The target was an SCP2 domain-containing protein from Chitinophaga, possibly just one domain of the full protein. Its binding site was a mostly helical surface rich in nonpolar side chains, bordered by loops and a short stretch of strand.

Target sequence: MTKTLYYPFMDTLMYAFPPTFKDVPANEGTVVSMIITTDIGGRWNIIRDVHNWTLDKQPDIRADASITLDPVTAWKLFSKSWHLADVTDKVTINGNVQLGEQALKMVSVMA

Starting design, a 79-residue minibinder with two helices: SDNKRSLKQFLKAIKKFRKAAKKEKKEVKKLLKKVKKKGKGGDEKTKELIEELEMMIKELKEILKLLEKIEKRVKKELQ

Predicted starting complex, target first:
């Protein structure tokens, strides 16, 4: 996939990030980040306010949990070509594991 | 509710990207036709460009098919 198509497509899919957390309680100010590596990727954050999660794209925000994966893994997971179980060694969760695992359920909202 | 607001934002993003992707697919198809007409000499750079444009069209078709399925699901979740 070309650079000019990849980021806008992934950015579109990241709008599934906040609704994936609809039933997840958290303190105000909690941050979960999805990071797709290399220059074709990017960083997407969700930030907890009082009642909801809002999508944010700040590059340097401190996250309570972050999920890091390369562009191919992200494409294959979000397109349902690969199952999460097939790529556990290609996905890194830092910080709060429960929040990180919840973020990966984003693929289920898409299918 | 707040969940409906974030789902509506997702739906809006999907529709915007689908419109842009359909336009991009049309432009790539026009360029492919132009390159094939001028490139009857068949040099290697022209063949590589044709293959790249054909791959872009295939990728755009796959993306549009996926987003159509996702859009239907999001609409169902809203009502």
């Amino acid at each position: 996939m070309t650079k000019t198509l990849y980021y806008p497509f992934m950015d579109t899919l990241m709008y599934a990030f906040p609704p994936t957390f609809k039933d997840v309680p958290a303190n105000e100010g909690t941050v979960v980040s999805m990071i797709i590596t290399t220059d074709i990727g990017g960083r997407w954050n969700i930030i907890r306010d009082v009642h909801n999660w809002t999508l944010d794209k700040q590059p340097d925000i401190r996250a309570d949990a972050s999920i890091t994966l390369d562009p191919v893994t992200a494409w294959k997971l979000f397109s349902k070509s690969w199952h999460l179980a097939d790529v556990t060694d290609k996905v890194t969760i830092n910080g709060n594991v429960q929040l990180g695992e919840q973020a990966l359920k984003m693929v289920s909202v898409m299918a | 509710s707040d969940n409906k607001r974030s789902l509506k934002q997702f739906l809006k993003a999907i529709k915007k990207f689908r419109k842009a992707a359909k336009k991009e697919k049309k432009e790539v198809k026009k360029l492919l036709k132009k390159v094939k007409k001028k490139g009857k000499g068949g040099d290697e750079k022209t063949k590589e460009l044709i293959e790249e444009l054909e791959m872009m069209i295939k990728e755009l078709k796959e993306i549009l098919k996926l987003l159509e399925k996702i859009e239907k699901r999001v609409k169902k979740e809203l009502q």

All structures and binding effects here came from computational prediction, not from measurement. Each step altered the template, meaning the best design up to that point. Replaced residues always belong to the binder, and the partners they touched belong to the target.

The first step combined L60R, E62D, L67R and R73A. Leu60 had rested on the target's Leu5, Leu67 on Phe9, and Glu62 had grazed Trp75, while Arg73 hydrogen-bonded to the backbone of Ser108 and Ala111. The set was predicted to be tolerated, with no real gain, so the template stayed. Arg60 still met Leu5 and Ala73 lay against Met110 and Ala111, but Arg67 only brushed Phe9 and Asp62 lost touch. New packing by the binder's Phe10 and Ile14 may have offset the lost hydrogen bonds.

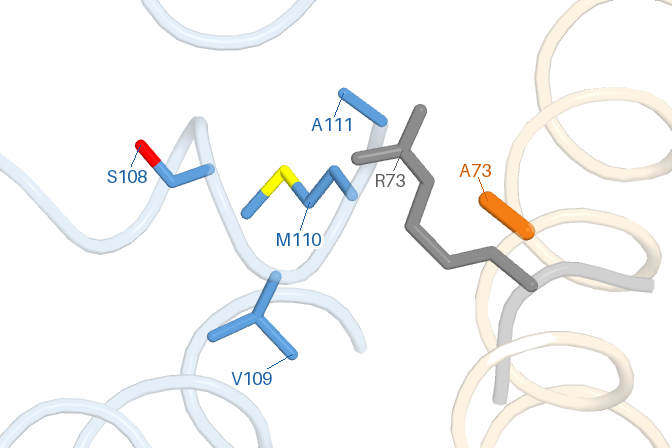
R73A beside target residues Ser108 to Ala111, with the old side chain gray, the new one orange and the target blue. Here and below, any dashes link polar atoms that lie close in one sampled model; a bond that most other predictions lack is treated as absent in the text.

Next came N3Q, F10L, F17H and I63L. Asn3 had touched the target's Lys22, Phe10 had covered Tyr15 and Ala16, Phe17 had sat on Pro8, Phe9 and Thr12, and Ile63 on Met1, Phe9 and Trp75. Together they were predicted to be severely damaging, and no reliable binding arrangement emerged. Losing both phenyl rings from a greasy interface was a plausible cause, though no replacement could be blamed individually.

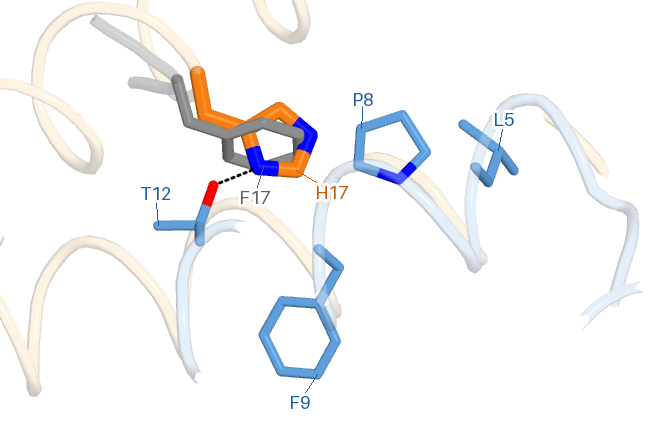
F17H with the target's Leu5, Pro8, Phe9 and Thr12.

Step three made Q9Y, E59Y, I63N and L66H. The binder's Gln9 had skimmed Tyr15, Glu59 had hydrogen-bonded to the Met1 backbone, and Ile63 and Leu66 had shared the target's Phe9, with Leu66 also reaching Ser79. The prediction was again heavily damaging, and the binder could not be placed with confidence. Polar side chains at 63 and 66 may have suited that aromatic patch poorly.

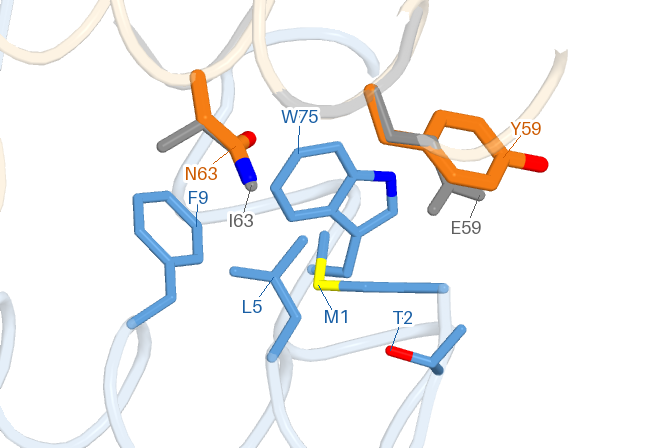
E59Y and I63N, laid onto the earlier design's pose, near the target's Met1, Phe9 and Trp75.

L67E was then tried alone, at the leucine that lay on the target's Phe9. It was predicted to be strongly damaging. Glu67 still touched the ring, while the binder's Arg73 stopped packing against Ala111. A carboxylate probably pays a high price for shedding water there, whereas the longer arginine of the first step could have turned its charge away.

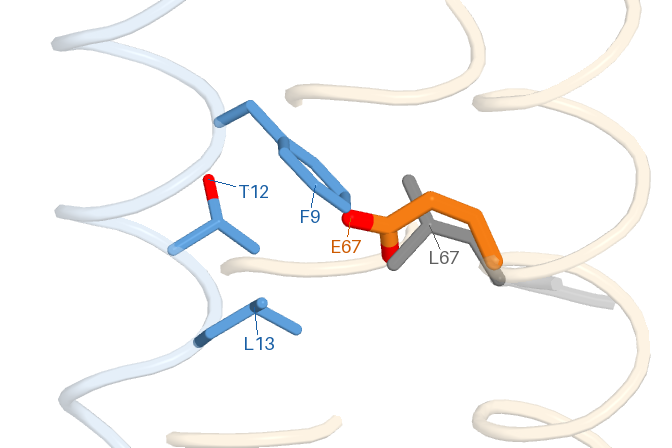
L67E next to the target's Phe9, Thr12 and Leu13.

Step five, I70F, replaced an isoleucine that leaned on the target's Met110. This was predicted to be damaging, even though Phe70 kept Met110 and added Leu13. The contacts did not explain the loss; perhaps the rigid ring fitted the space awkwardly.

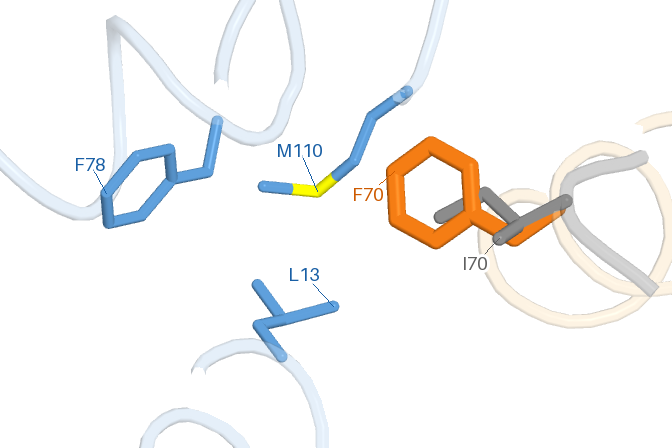
I70F among the target's Leu13, Phe78 and Met110.

S6L, F10W, I63V and R73E followed. Ser6 had been in faint contact with the target's Tyr15, Pro18 and Pro19, Phe10 lay on Tyr15 and Ala16, Ile63 on Met1, Phe9 and Trp75, and Arg73 bonded to backbone near the target's C-terminus. The combination was predicted to be very damaging and gave no trustworthy complex. Crowding by tryptophan, a gap left by valine, or an acid facing backbone carbonyls could each have contributed.

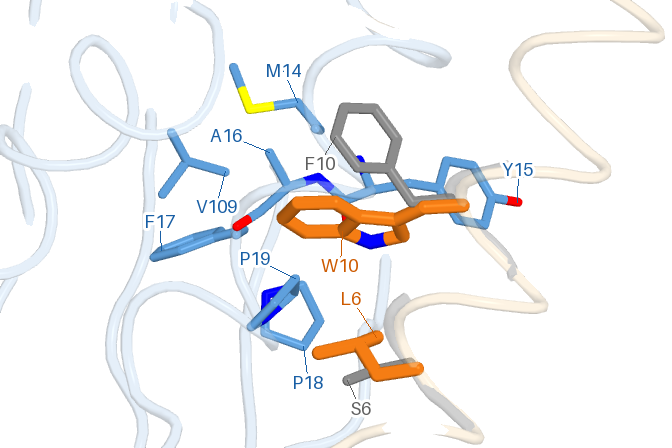
F10W and S6L, laid onto the earlier design's pose, by the target's Tyr15, Ala16, Pro18 and Pro19.

Step seven changed only that lightly engaged serine beside the target's prolines, with S6N. The replacement was predicted to be advantageous, and this design became the template. Asn6 packed against Pro18 and Pro19 and formed hydrogen bonds to Asn52 and the Trp53 backbone. Its amide apparently had the reach to find polar partners that serine had missed.

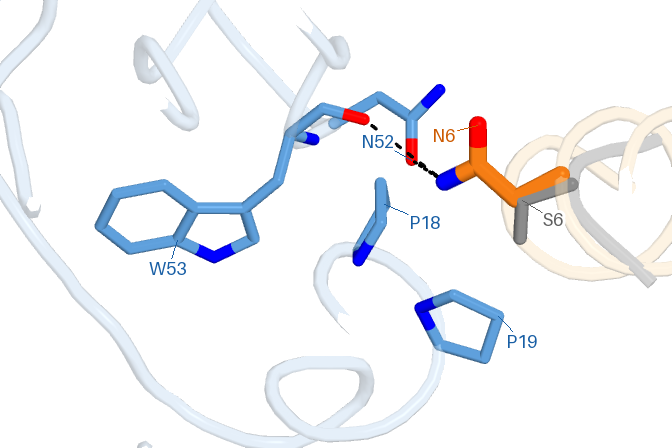
S6N with the target's Pro18, Pro19, Asn52 and Trp53.

N6V, A13L, M56Q and L60W came next. Besides Asn6 with its new bonds, these replaced Ala13, which faced the target's Tyr15, Met56 on Thr2, and Leu60 on Leu5. They were predicted to be badly damaging, leaving the binder's position uncertain. Valine cannot make side-chain hydrogen bonds, and the added bulk at 13 and 60 may also have held the helices off the surface.

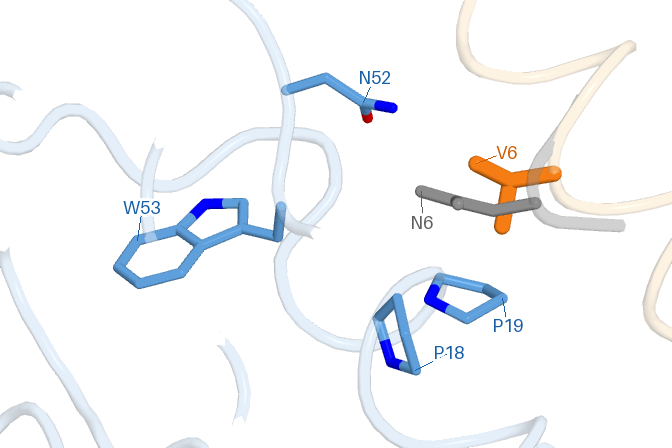
N6V, laid onto the earlier design's pose, near the target's Pro18, Pro19, Asn52 and Trp53.

Step nine joined D2V, N3G, L7A and L67F. The original residues had touched the target's Asn52, Lys22, Pro19 and Phe9, respectively. A damaging effect was predicted. Val2 held on to Asn52 and Phe67 spread across Phe9, Thr12 and Leu13, but Gly3 and Ala7 hardly reached their partners. The thinner packing at the start of the first helix may have been the cost, or the larger ring may have fitted poorly.

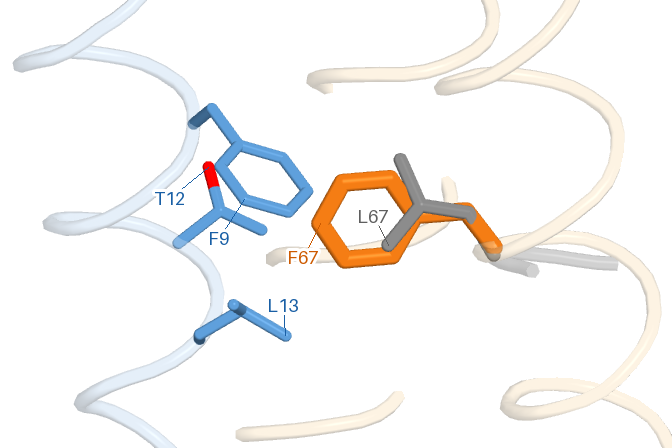
L67F against the target's Phe9, Thr12 and Leu13.

Then came N3H, L31E, E59D and R73Q. Asn3 had met the target's Lys22, Leu31 had no lasting partner, and Glu59 and Arg73 bonded to the backbone of Met1 and Ala111, respectively. These were predicted to be tolerated, without displacing the template. His3 added Pro19, Asp59 packed on Met1 and bonded to the Thr2 backbone, Glu31 stayed clear, and Gln73 merely grazed Val109. Small gains and losses may have cancelled.

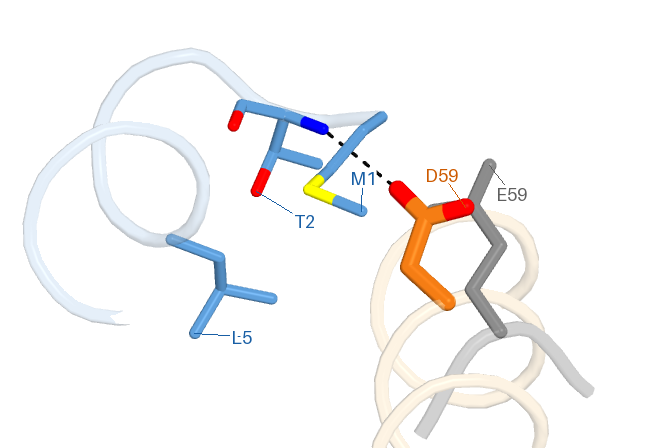
E59D near the target's Met1, Thr2 and Leu5.

Step eleven introduced D2G, M56D, L60I and K69R. Asp2 had lain against the target's Asn52, Met56 against Thr2 and Leu60 against Leu5, while Lys69 made no steady contact. The group was predicted to be advantageous and was adopted as the template. Gly2 hydrogen-bonded to Asn52 through its backbone, Asp56 and Ile60 kept their predecessors' partners, and Arg69 remained free. Elsewhere, the binder's Glu24 settled onto Thr4 and Leu5, while Arg73 stopped packing on Ala111. A slight reseating of the helices could explain the gain, but no single replacement could be credited.

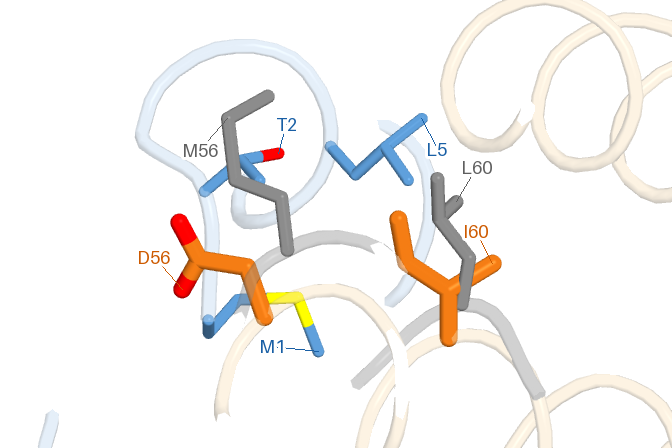
M56D and L60I beside the target's Met1, Thr2 and Leu5.

G2N, N6V, E24N and I70F were then made together. Gly2 had bonded to the target's Asn52, Asn6 to the Trp53 backbone, Glu24 had rested on Thr4 and Leu5, and Ile70 on Met110. The result was predicted to be sharply damaging. Asn2 and Val6 kept their packing but lost the hydrogen bonds, Asn24 scarcely reached the target, and Phe70 again met Leu13 and Met110. Since I70F had already hurt on its own, the missing bonds were probably only part of the story.

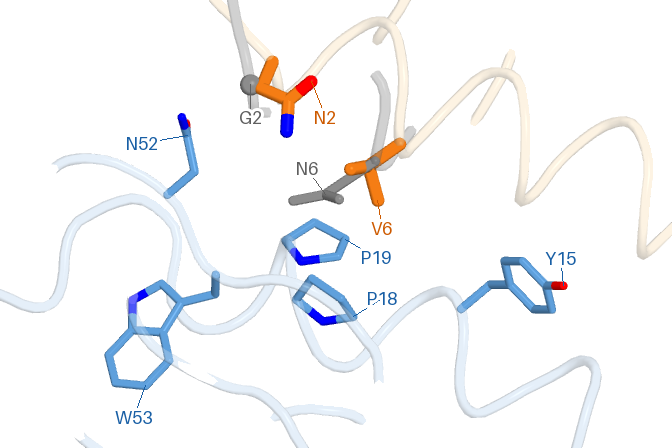
N6V and G2N by the target's Pro18, Pro19, Asn52 and Trp53.

Step thirteen isolated E59D, at a glutamate that bonded to the target's Met1 backbone and touched Trp75. It was predicted to be tolerated, leaving the template unchanged. Asp59 kept the bond and packed on Met1 instead, so either acid seemed able to serve.

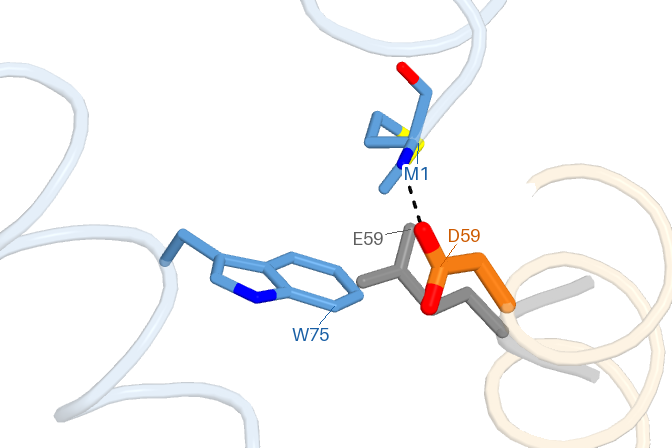
E59D with the target's Met1 and Trp75.

A20M lengthened an alanine that just brushed the target's Leu5. The predicted effect was neutral, and it was not kept. Met20 did reach Leu5 and Pro8, but ordering such a flexible chain may have cost what the packing earned.

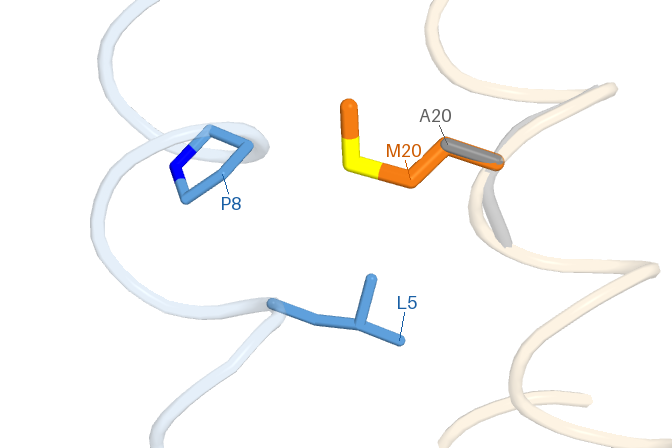
A20M near the target's Leu5 and Pro8.

N3H returned alone, at the asparagine touching the target's Lys22. It was predicted to be tolerated but no better, so Asn3 stayed. As before, histidine added Pro19, a contact perhaps too peripheral to matter.

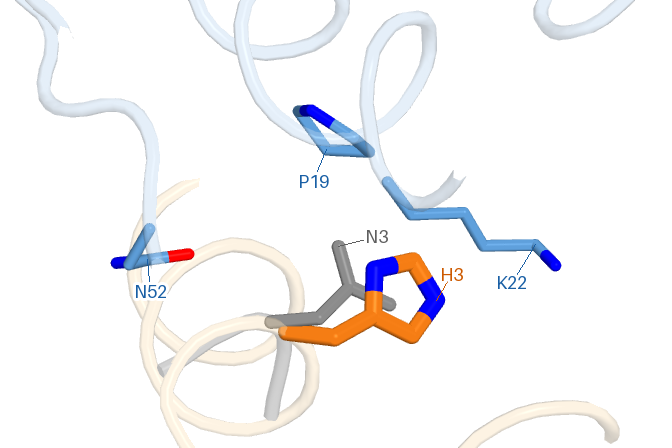
N3H beside the target's Pro19, Lys22 and Asn52.

K16R replaced a lysine with no steady partner on the target. The prediction showed no appreciable change, and the template held. Arg16 only skimmed Tyr15, and the binder's Ala13 picked up Thr12, as might be expected of a mild swap at the rim.

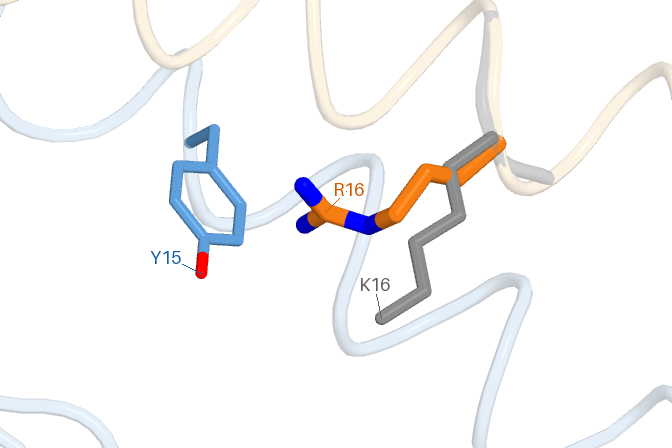
K16R near the target's Tyr15.

I70L revisited the isoleucine on the target's Met110. This one was predicted to be tolerated, though it brought no advance and was set aside. Leu70 touched Val109 and Met110, the binder's Leu66 gained Phe9 and Met110, Ala13 gained Thr12, and Leu67 let go of Phe9. An aliphatic chain of the same size apparently just redistributed the packing, where phenylalanine had done harm.

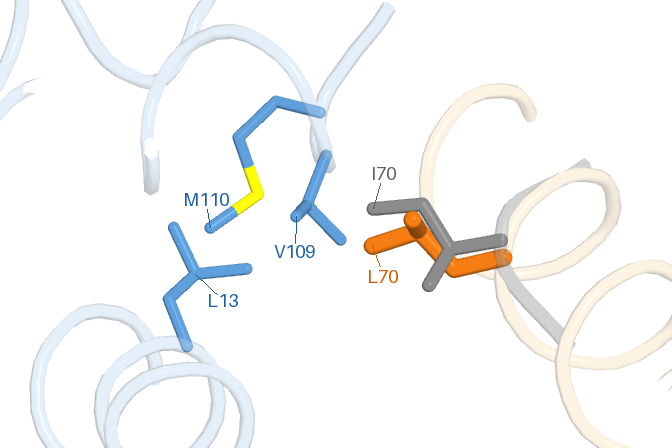
I70L among the target's Leu13, Val109 and Met110.

T46A altered a threonine that had no stable contact with the target. It was predicted to make no real difference and was not retained. Ala46 likewise lay away from the interface.

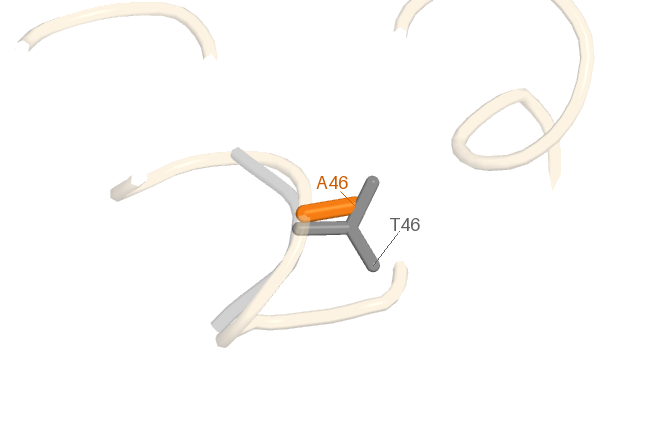
T46A, with no target residue close enough to be drawn.

The best design overall was therefore the one from step eleven, carrying D2G, S6N, M56D, L60I and K69R. It was predicted to bind better than the starting design, with a confidently modelled interface.

Final sequence: SGNKRNLKQFLKAIKKFRKAAKKEKKEVKKLLKKVKKKGKGGDEKTKELIEELEMDIKEIKEILKLLERIEKRVKKELQ

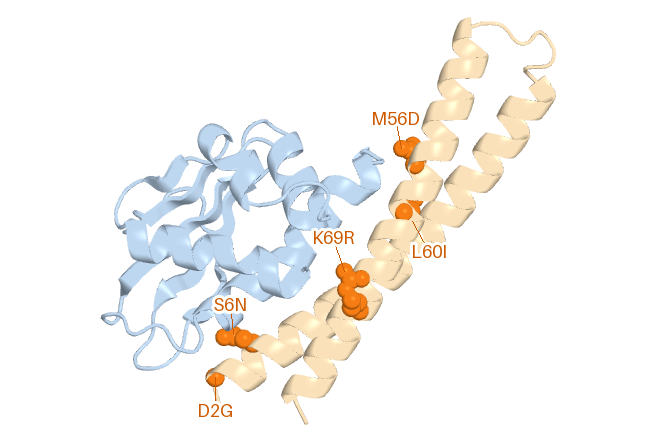
The final complex, with the target pale blue, the binder pale orange and the side chains that differ from the start as orange spheres.

Overall, the predictions favored a nonpolar core with hydrogen bonds at its edges. In that core, the binder's Phe10 and Ala13 covered the target's Tyr15, Phe17 lay across Leu5, Pro8, Phe9 and Thr12, and aliphatic residues at 60, 63, 66, 67 and 70 ran from Leu5 past Phe9 to Met110. Every variant altering Phe10, Phe17 or Ile63 fared very poorly, although always alongside other replacements.

At the edges, the clearest predicted gain was asparagine at binder position 6, packing on the target's prolines and bonding to the Trp53 backbone. Either acid suited position 59 near the target's Met1. Gly2, Asp56 and Ile60 were favored only as part of a group, and Arg73 appeared replaceable in some combinations. The predictions argued against glutamate at 67, phenylalanine at 70 and, less certainly, valine at 6, while extra contact at the rim from positions 3, 16 or 20 earned nothing.